# Designing a minibinder against an isochorismatase family protein

A loop tyrosine marks this site on the target, an isochorismatase family protein. Nonpolar side chains, two arginines, a lysine and a glutamate share the surface.

Target sequence: MDKFTLKQEEAVLMIIDIQERLVPAMKYGKKVIYNTNILISAAQKMHIPVIGTEQYPKGLGSTVSEISVNIDKDLIYEKMSFTGYTEEVKQALKSIGRKKVIITGMETHVCVFQTARDLLEDGYQVFIAEDAVCSRTKENYKNGLSLMDKMGAVISNTETIVFDLLKVSGTPVFKELSKLIK

Starting 68-residue minibinder: NEQAEAEYRPINYMMEILLEMIRNGAPKELVEEAAAGFIETVEEASLSDEEKRRIIEEFKREVARALQ

The predicted pose of the binder on its target:
């Protein structure tokens, strides 16, 4: 399996902990929401499955409405752990049967990092949208990306992922998605 | 013990997140909802009553400090 090529039929989008009481702690939370919604739009048009996680939703709230209105809420999995690669998510990913995981969410150095590490250890290929993840501090954000890069995740971004999934210009899907990215 | 420690780390992380939200100027209604949710989460945790009380008291002190 090509480790680095991102193909529509091999991909799943995982949205980690973009929650009502986590986002306000983030300086760049709105940017994460915006770019995650671009990737959701791409996933919808390309029939890429989307799943989400929520940590302690009684305490940290639900996935923000700007995102949850665009995805299947039945595919948002609650967790108590930092890693989003729980037994429930592991079984969901096995059922989906795709091995390339595009990740957005927060925090880059906590839940995103631990999820990416677990996925890589279990034989998944991981693509991090660097402009769709964030941490409370720039230092922890940079450290999280550096660790995931060293572990073998592909550090990408929203535009790069969308164009890699599209492969070609000029199609109706390309034109529609290009307007969102600008 | 290791089980109590495993419960405490996510709770402490949640407290730190909520305090950061408050320091960033979250509206009072959001702070009240977050505080209620945090307390409920701690009360449901697999921790002793003394540990639960200590965590909730610490949280209330830190919320008051962050709102100054």
């Amino acid at each position: 399996m090509d480790k680095f090529t991102l193909k529509q039929e091999e991909a799943v989008l995982m949205i980690i902990d973009i929650q009502e009481r986590l986002v306000p702690a983030m300086k760049y939370g709105k940017k994460v929401i915006y770019n995650t919604n671009i990737l959701i739009s791409a996933a919808q048009k390309m029939h890429i499955p989307v799943i989400g996680t929520e940590q302690y939703p009684k305490g940290l709230g639900s996935t923000v409405s700007e995102i949850s209105v665009n995805i299947d809420k039945d595919l948002i999995y609650e967790k108590m752990s930092f890693t989003g690669y729980t037994e429930e998510v592991k079984q969901a990913l096995k059922s989906i049967g795709r091995k390339k995981v595009i990740i957005t969410g927060m925090e880059t150095h906590v839940c995103v990092f631990q999820t990416a590490r677990d996925l890589l250890e279990d034989g998944y290929q991981v693509f991090i949208a660097e402009d769709a993840v964030c941490s409370r501090t720039k230092e922890n954000y940079k450290n999280g990306l550096s660790l995931m890069d060293k572990m073998g995740a592909v550090i990408s971004n929203t535009e790069t992922i969308v164009f890699d999934l599209l492969k070609v210009s000029g199609t109706p899907v390309f034109k529609e998605l290009s307007k969102l990215i600008k | 013990n290791e089980q109590a420690e495993a419960e405490y780390r996510p709770i402490n992380y949640m407290m730190e997140i909520l305090l950061e939200m408050i320091r960033n100027g979250a509206p009072k209604e959001l702070v009240e909802e977050a505080a209620a949710g945090f307390i409920e989460t701690v009360e449901e945790a697999s921790l002793s009553d003394e540990e639960k009380r200590r965590i909730i008291e610490e949280f209330k002190r830190e919320v008051a400090r962050a709102l100054q």

Structures and binding outcomes alike are computational estimates, and none has been measured. Each candidate is compared with the parent sequence, the best design so far.

## Candidate 1

Problem: State how M14->F, in binder helix 1, alters the predicted interaction.

Solution: It is greatly diminished. Both side chains lie against target Y56, G59 and L60, but binder L18 loses target L60. The rigid ring may fit less well than flexible methionine.

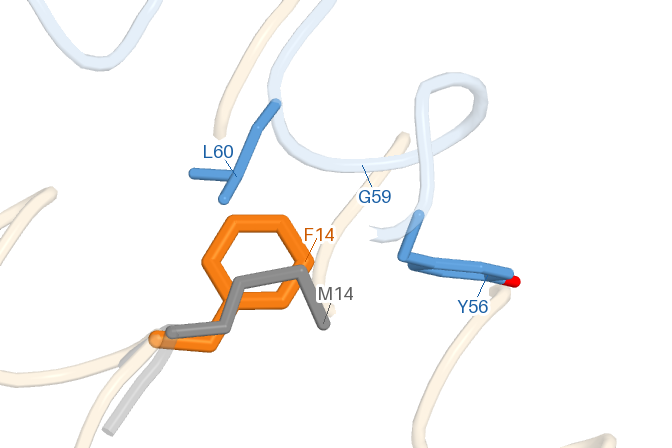
M14->F beside target Y56, G59 and L60, with the old side chain gray, the new orange and target residues blue. Throughout, dashed lines are the polar contacts of just the one model drawn; the text counts only contacts that most of the models share.

## Candidate 2

Problem: The N24->Q variant and the parent sequence are predicted to bind about equally. True or false?

Solution: False; predicted binding is worse. This helix 1 residue trades a hydrogen bond to the target's P24 backbone for contact with A25, perhaps because the longer side chain misplaces the amide.

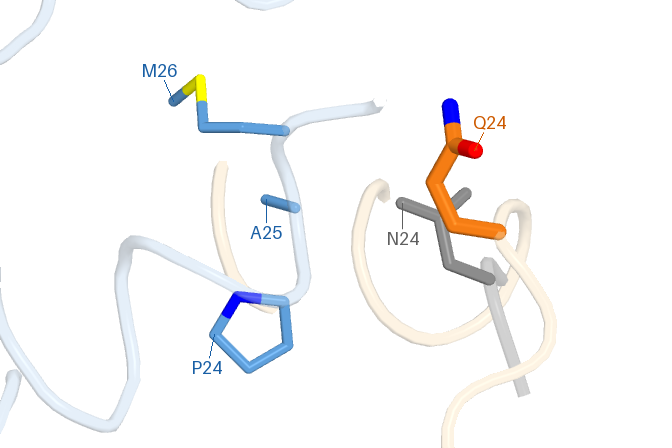
N24->Q with target P24, A25 and M26.

## Candidate 3

Problem: Y13->N, T41->L and E44->F make a better predicted binder. Agree or disagree?

Solution: Disagree; modelled binding is far worse. In helix 1, residue 13 keeps target F82 but loses V110 and its hydrogen bond to E107. In helix 2, L41 still meets target Y56, while F44 gives up the salt bridge to target K58. No single substitution can be blamed.

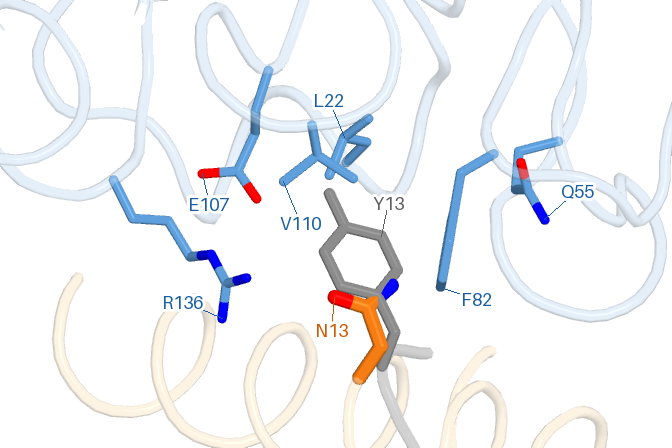
Y13->N with target F82, E107 and V110.

## Candidate 4

Problem: True or false: P10->Q, L30->V and E33->N together strengthen predicted binding.

Solution: False; it weakens. Q10 in helix 1 keeps target Y56 and adds hydrogen bonds to target Q55 and the M80 backbone. Helix 2 positions 30 and 33 make little contact before or after. Binder Y13 loses packing against target E107 and V110, possibly offsetting the gains.

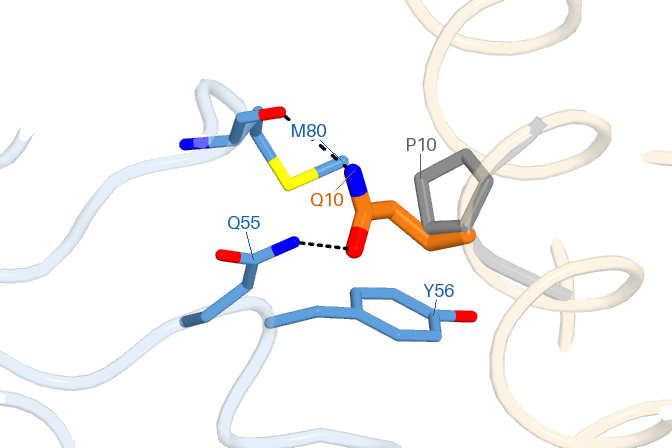
P10->Q with target Q55, Y56 and M80, the old binder overlaid on the new pose.

## Candidate 5

Problem: Is the R9->Q variant expected to bind more tightly than the parent sequence?

Solution: No, predicted binding is essentially unchanged. Either side chain at this helix 1 position only grazes target F82, so there is probably little to lose. R9 stays.

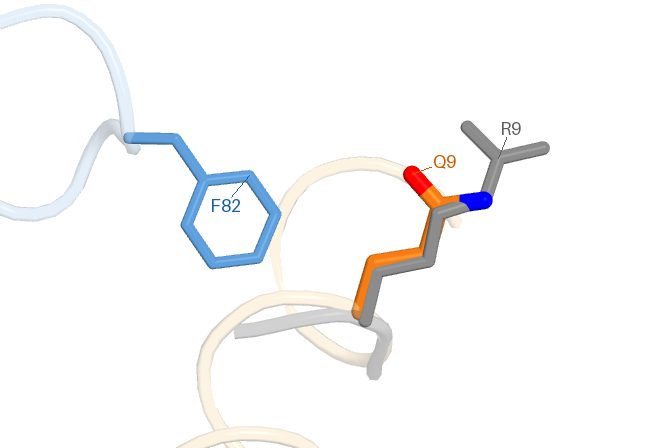
R9->Q near target F82.

## Candidate 6

Problem: State how L18->V, N24->Q and G37->N alter the modelled interaction.

Solution: It is diminished. In helix 1, the shorter V18 no longer reaches target R21 and L60, and Q24 again forfeits the hydrogen bond to target P24. Position 37 in helix 2 remains only marginally in contact.

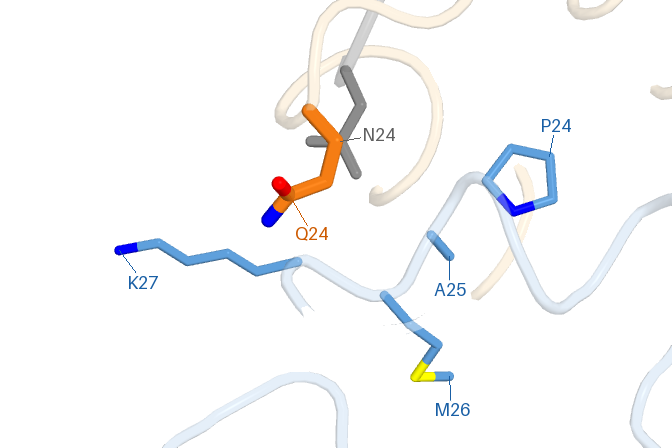
N24->Q with target P24, A25, M26 and K27.

## Candidate 7

Problem: The E40->S variant and the parent sequence have about equal predicted affinity. True or false?

Solution: True. Serine removes a helix 2 salt bridge to target K58, which appears dispensable, perhaps because binder E44 also pairs with that lysine. The parent sequence keeps E40.

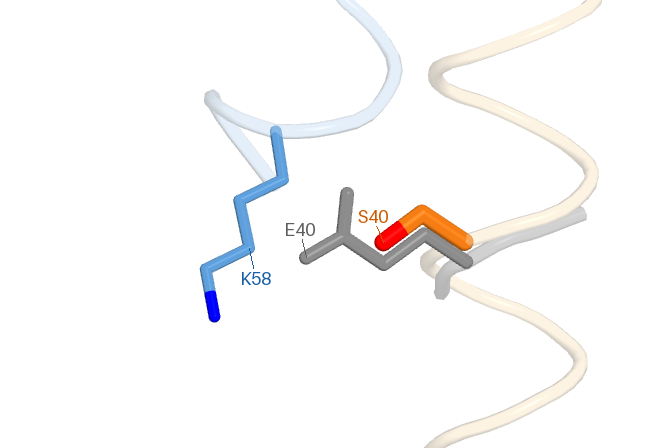
E40->S near target K58.

## Candidate 8

Problem: The T41->Y variant is a better predicted binder than the parent sequence. Agree or disagree?

Solution: Disagree; computed binding is worse. Residue 41 keeps target Y56, adds a backbone hydrogen bond to it and reaches target M80. However, binder P10 loses target Y56, and binder I17 and L18 lose target L60, suggesting that the bulky ring displaces helix 1.

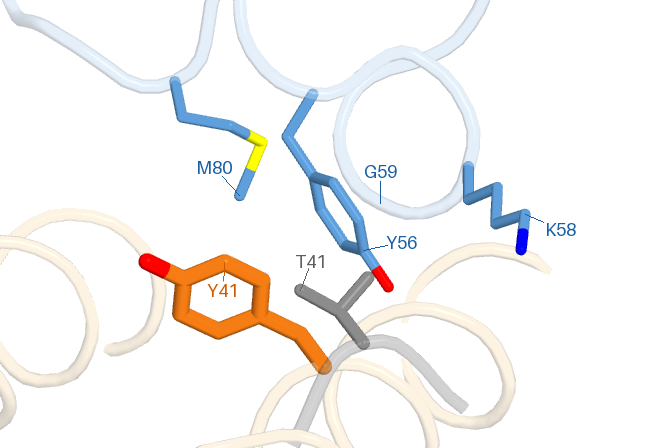
T41->Y with target Y56, K58, G59 and M80.

## Candidate 9

Problem: True or false: E44->D strengthens predicted binding.

Solution: False; it is essentially unchanged. Aspartate is shorter but preserves the charge and the salt bridge to target K58. E44 is retained.

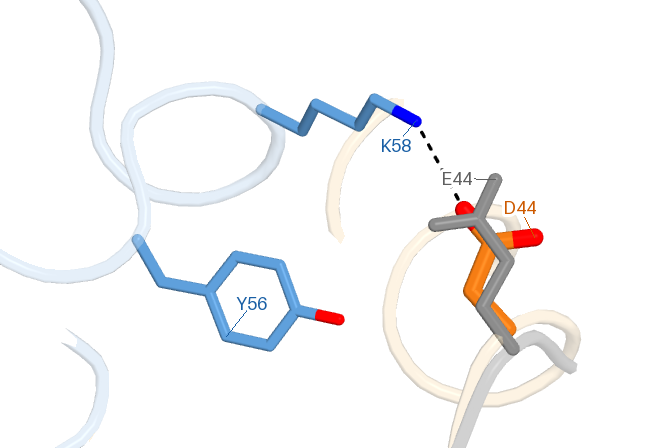
E44->D with target Y56 and K58.

## Candidate 10

Problem: Is the M21->K variant predicted to bind the target more tightly?

Solution: No; expected binding is far weaker. Methionine in helix 1 rests against target R21 and P24, whereas the variant cannot be placed reliably. A positive charge beside the target arginine may be unfavorable, though no dependable contacts confirm this.

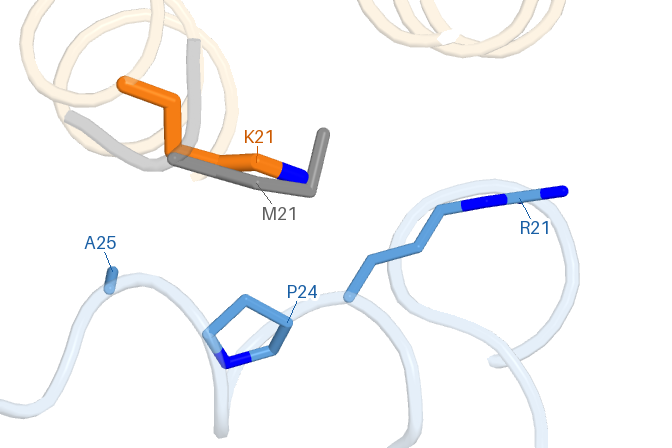
M21->K with target R21, P24 and A25.

## Candidate 11

Problem: State how N24->R, A26->Q and G37->H alter the predicted interaction.

Solution: It is enhanced, and all three enter the parent sequence. R24 hydrogen-bonds to the target backbone at A25 and R136 instead of P24, and touches target K27. Loop residue 26, previously unengaged, takes over the bond to target P24. Where glycine hardly reached, H37 hydrogen-bonds to target R21 and the backbone of K58 and G59. These polar contacts plausibly help, but their shares cannot be separated.

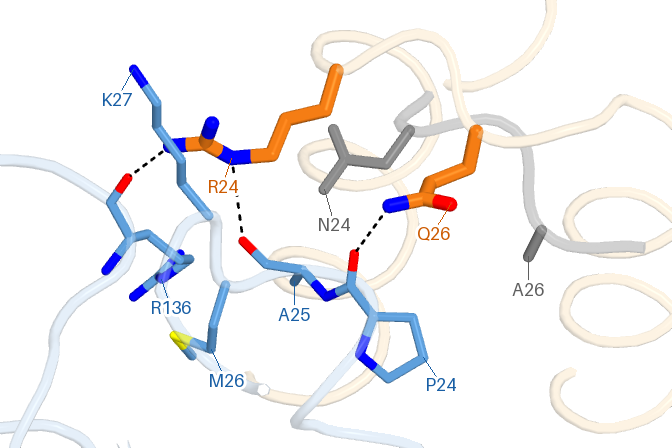
N24->R and A26->Q with target P24, A25, K27 and R136.

## Candidate 12

Problem: A variant with R24->Q, H37->N and T41->V roughly matches the parent sequence in predicted binding. True or false?

Solution: False; it is predicted to bind far worse. Q24 keeps target A25 but loses K27 and R136. N37 holds only the target's K58 backbone, while V41 still meets target Y56. Shorter side chains at 24 and 37 probably thin the polar network.

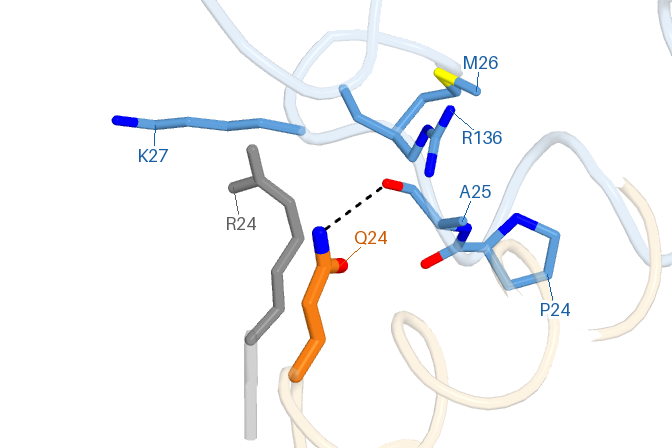
R24->Q with target A25, K27 and R136.

## Candidate 13

Problem: A6->E, R24->Q and Q26->V yield a better predicted binder. Agree or disagree?

Solution: Disagree; modelled binding is worse. Q24 loses the bonds to the target backbone, and valine's side chain cannot hydrogen-bond to target P24. Position 6 in helix 1 makes little contact either way, so the other substitutions seem likelier causes.

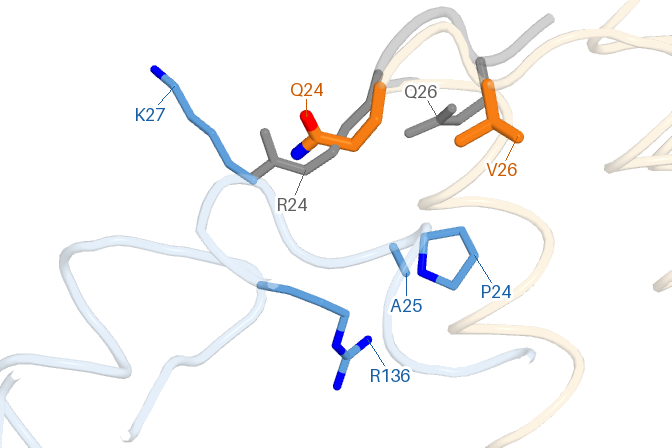
R24->Q and Q26->V with target P24, A25, K27 and R136.

## Candidate 14

Problem: True or false: A6->L, R9->Q and H37->N strengthen computed binding.

Solution: False; it weakens. Residue 6 still only brushes target M80, and Q9 drops the contact that R9 now makes with target F82. N37 keeps the bond to target G59 but loses those to R21 and K58, suggesting that histidine spans this patch better.

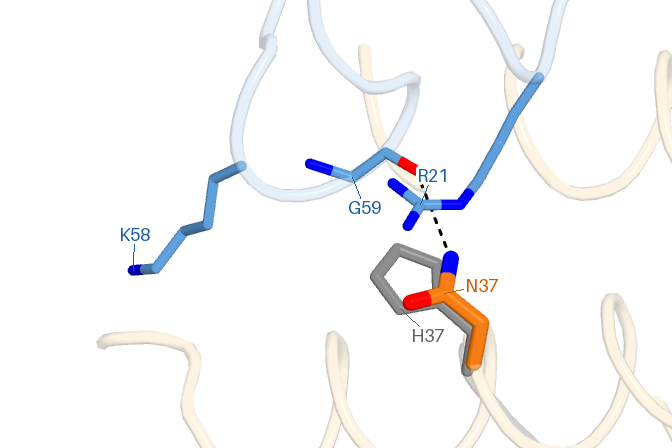
H37->N with target R21, K58 and G59.

## Candidate 15

Problem: With R9->F, E20->R and M21->F, is the binder expected to bind more tightly?

Solution: No; predicted binding is far weaker. In the parent sequence these helix 1 residues cover target F82, A25, R136 and P24. The variant has no trustworthy bound arrangement, so repulsion between binder R20 and target R136, or crowding by F21, remains conjecture.

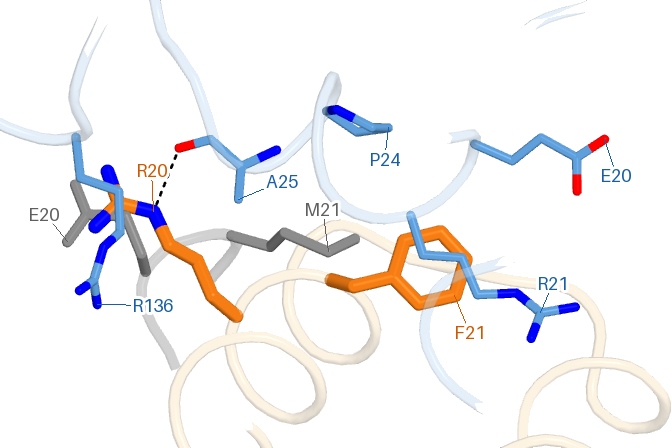
E20->R and M21->F with target P24, A25 and R136.

## Candidate 16

Problem: State how P10->M alters the computed interaction.

Solution: It is enhanced, and M10 joins the parent sequence. Proline touches only target Y56, while methionine also reaches target Q55 and M80. Its long, flexible side chain probably fills this patch better, and replacing proline may also steady the helix.

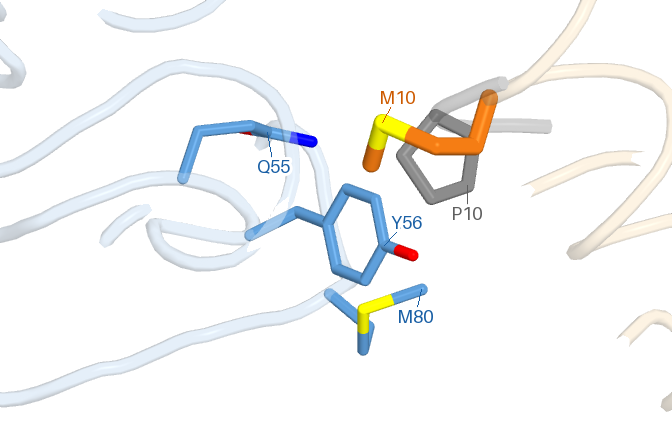
P10->M with target Q55, Y56 and M80.

## Candidate 17

Problem: Y13->E, I17->V and E44->D leave predicted binding about equal. True or false?

Solution: False; it worsens. E13 gains a salt bridge to target R136, but abandons target L22, L60 and F82 and brings its negative charge close to target E107. V17 in helix 1 keeps target L22 but loses A25 and R136. D44 exchanges the salt bridge to target K58 for a backbone hydrogen bond. Lost packing and repulsion may both contribute.

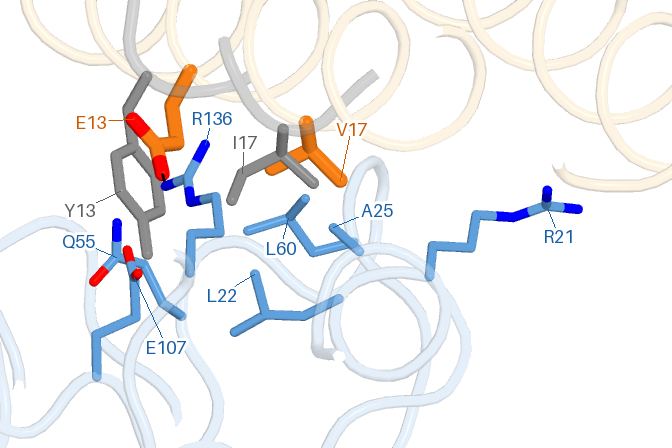
I17->V and Y13->E with target L22, A25, L60, E107 and R136.

## Candidate 18

Problem: Y13->F, E16->R and R24->K give a better predicted binder. Agree or disagree?

Solution: Disagree; expected binding is worse. F13 preserves the ring's packing but lacks the hydroxyl that bonds to target E107. Reversing the charge at helix 1 position 16 breaks a salt bridge to target R136. K24 keeps target A25 and K27 and adds M26, so the lost polar pairings are the likelier cause.

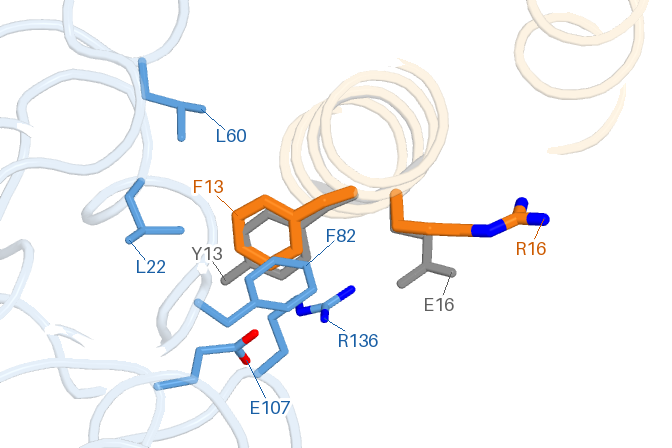
Y13->F and E16->R with target L22, L60, F82, E107 and R136.

## What the target wants

The best design is candidate 16, which carries P10->M, N24->R, A26->Q and G37->H. Its interface is confidently modelled, and it is predicted to bind better than the starting design.

Final sequence: NEQAEAEYRMINYMMEILLEMIRRGQPKELVEEAAAHFIETVEEASLSDEEKRRIIEEFKREVARALQ

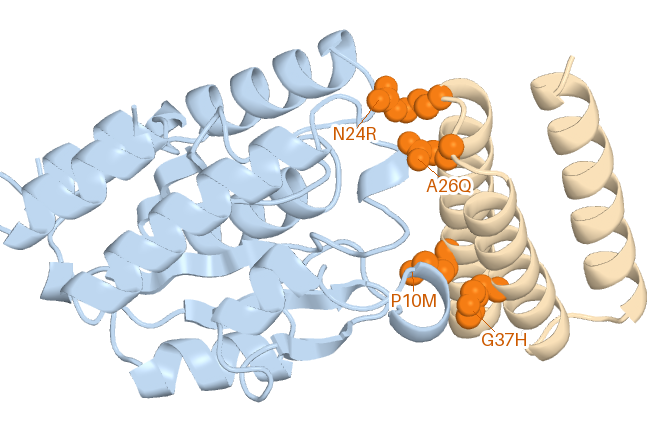
The final complex, with the target pale blue, the binder pale orange and side chains that differ from the start as orange spheres.

Along binder helix 1, the predictions favor flexible methionines: M10 and M14 around target Y56, and M21 against target P24 and A25. They also favor keeping I17 against target L22, and Y13, whose ring meets target L22, L60 and F82 while its hydroxyl bonds to target E107.

Around that core, they favor polar partners: binder E16 for target R136, R24 and Q26 for the target stretch from P24 to K27, and H37 for target R21, K58 and G59. These preferences, like those at 13 and 17, rest on combined substitutions. Binder position 44 accepts either acid opposite target K58, and position 40 tolerates serine.

The predictions disfavor phenylalanine at binder position 14, tyrosine in place of the small T41, lysine at 21 and glutamine at 24. More tentatively, they argue against placing like charges opposite target E107 or R136.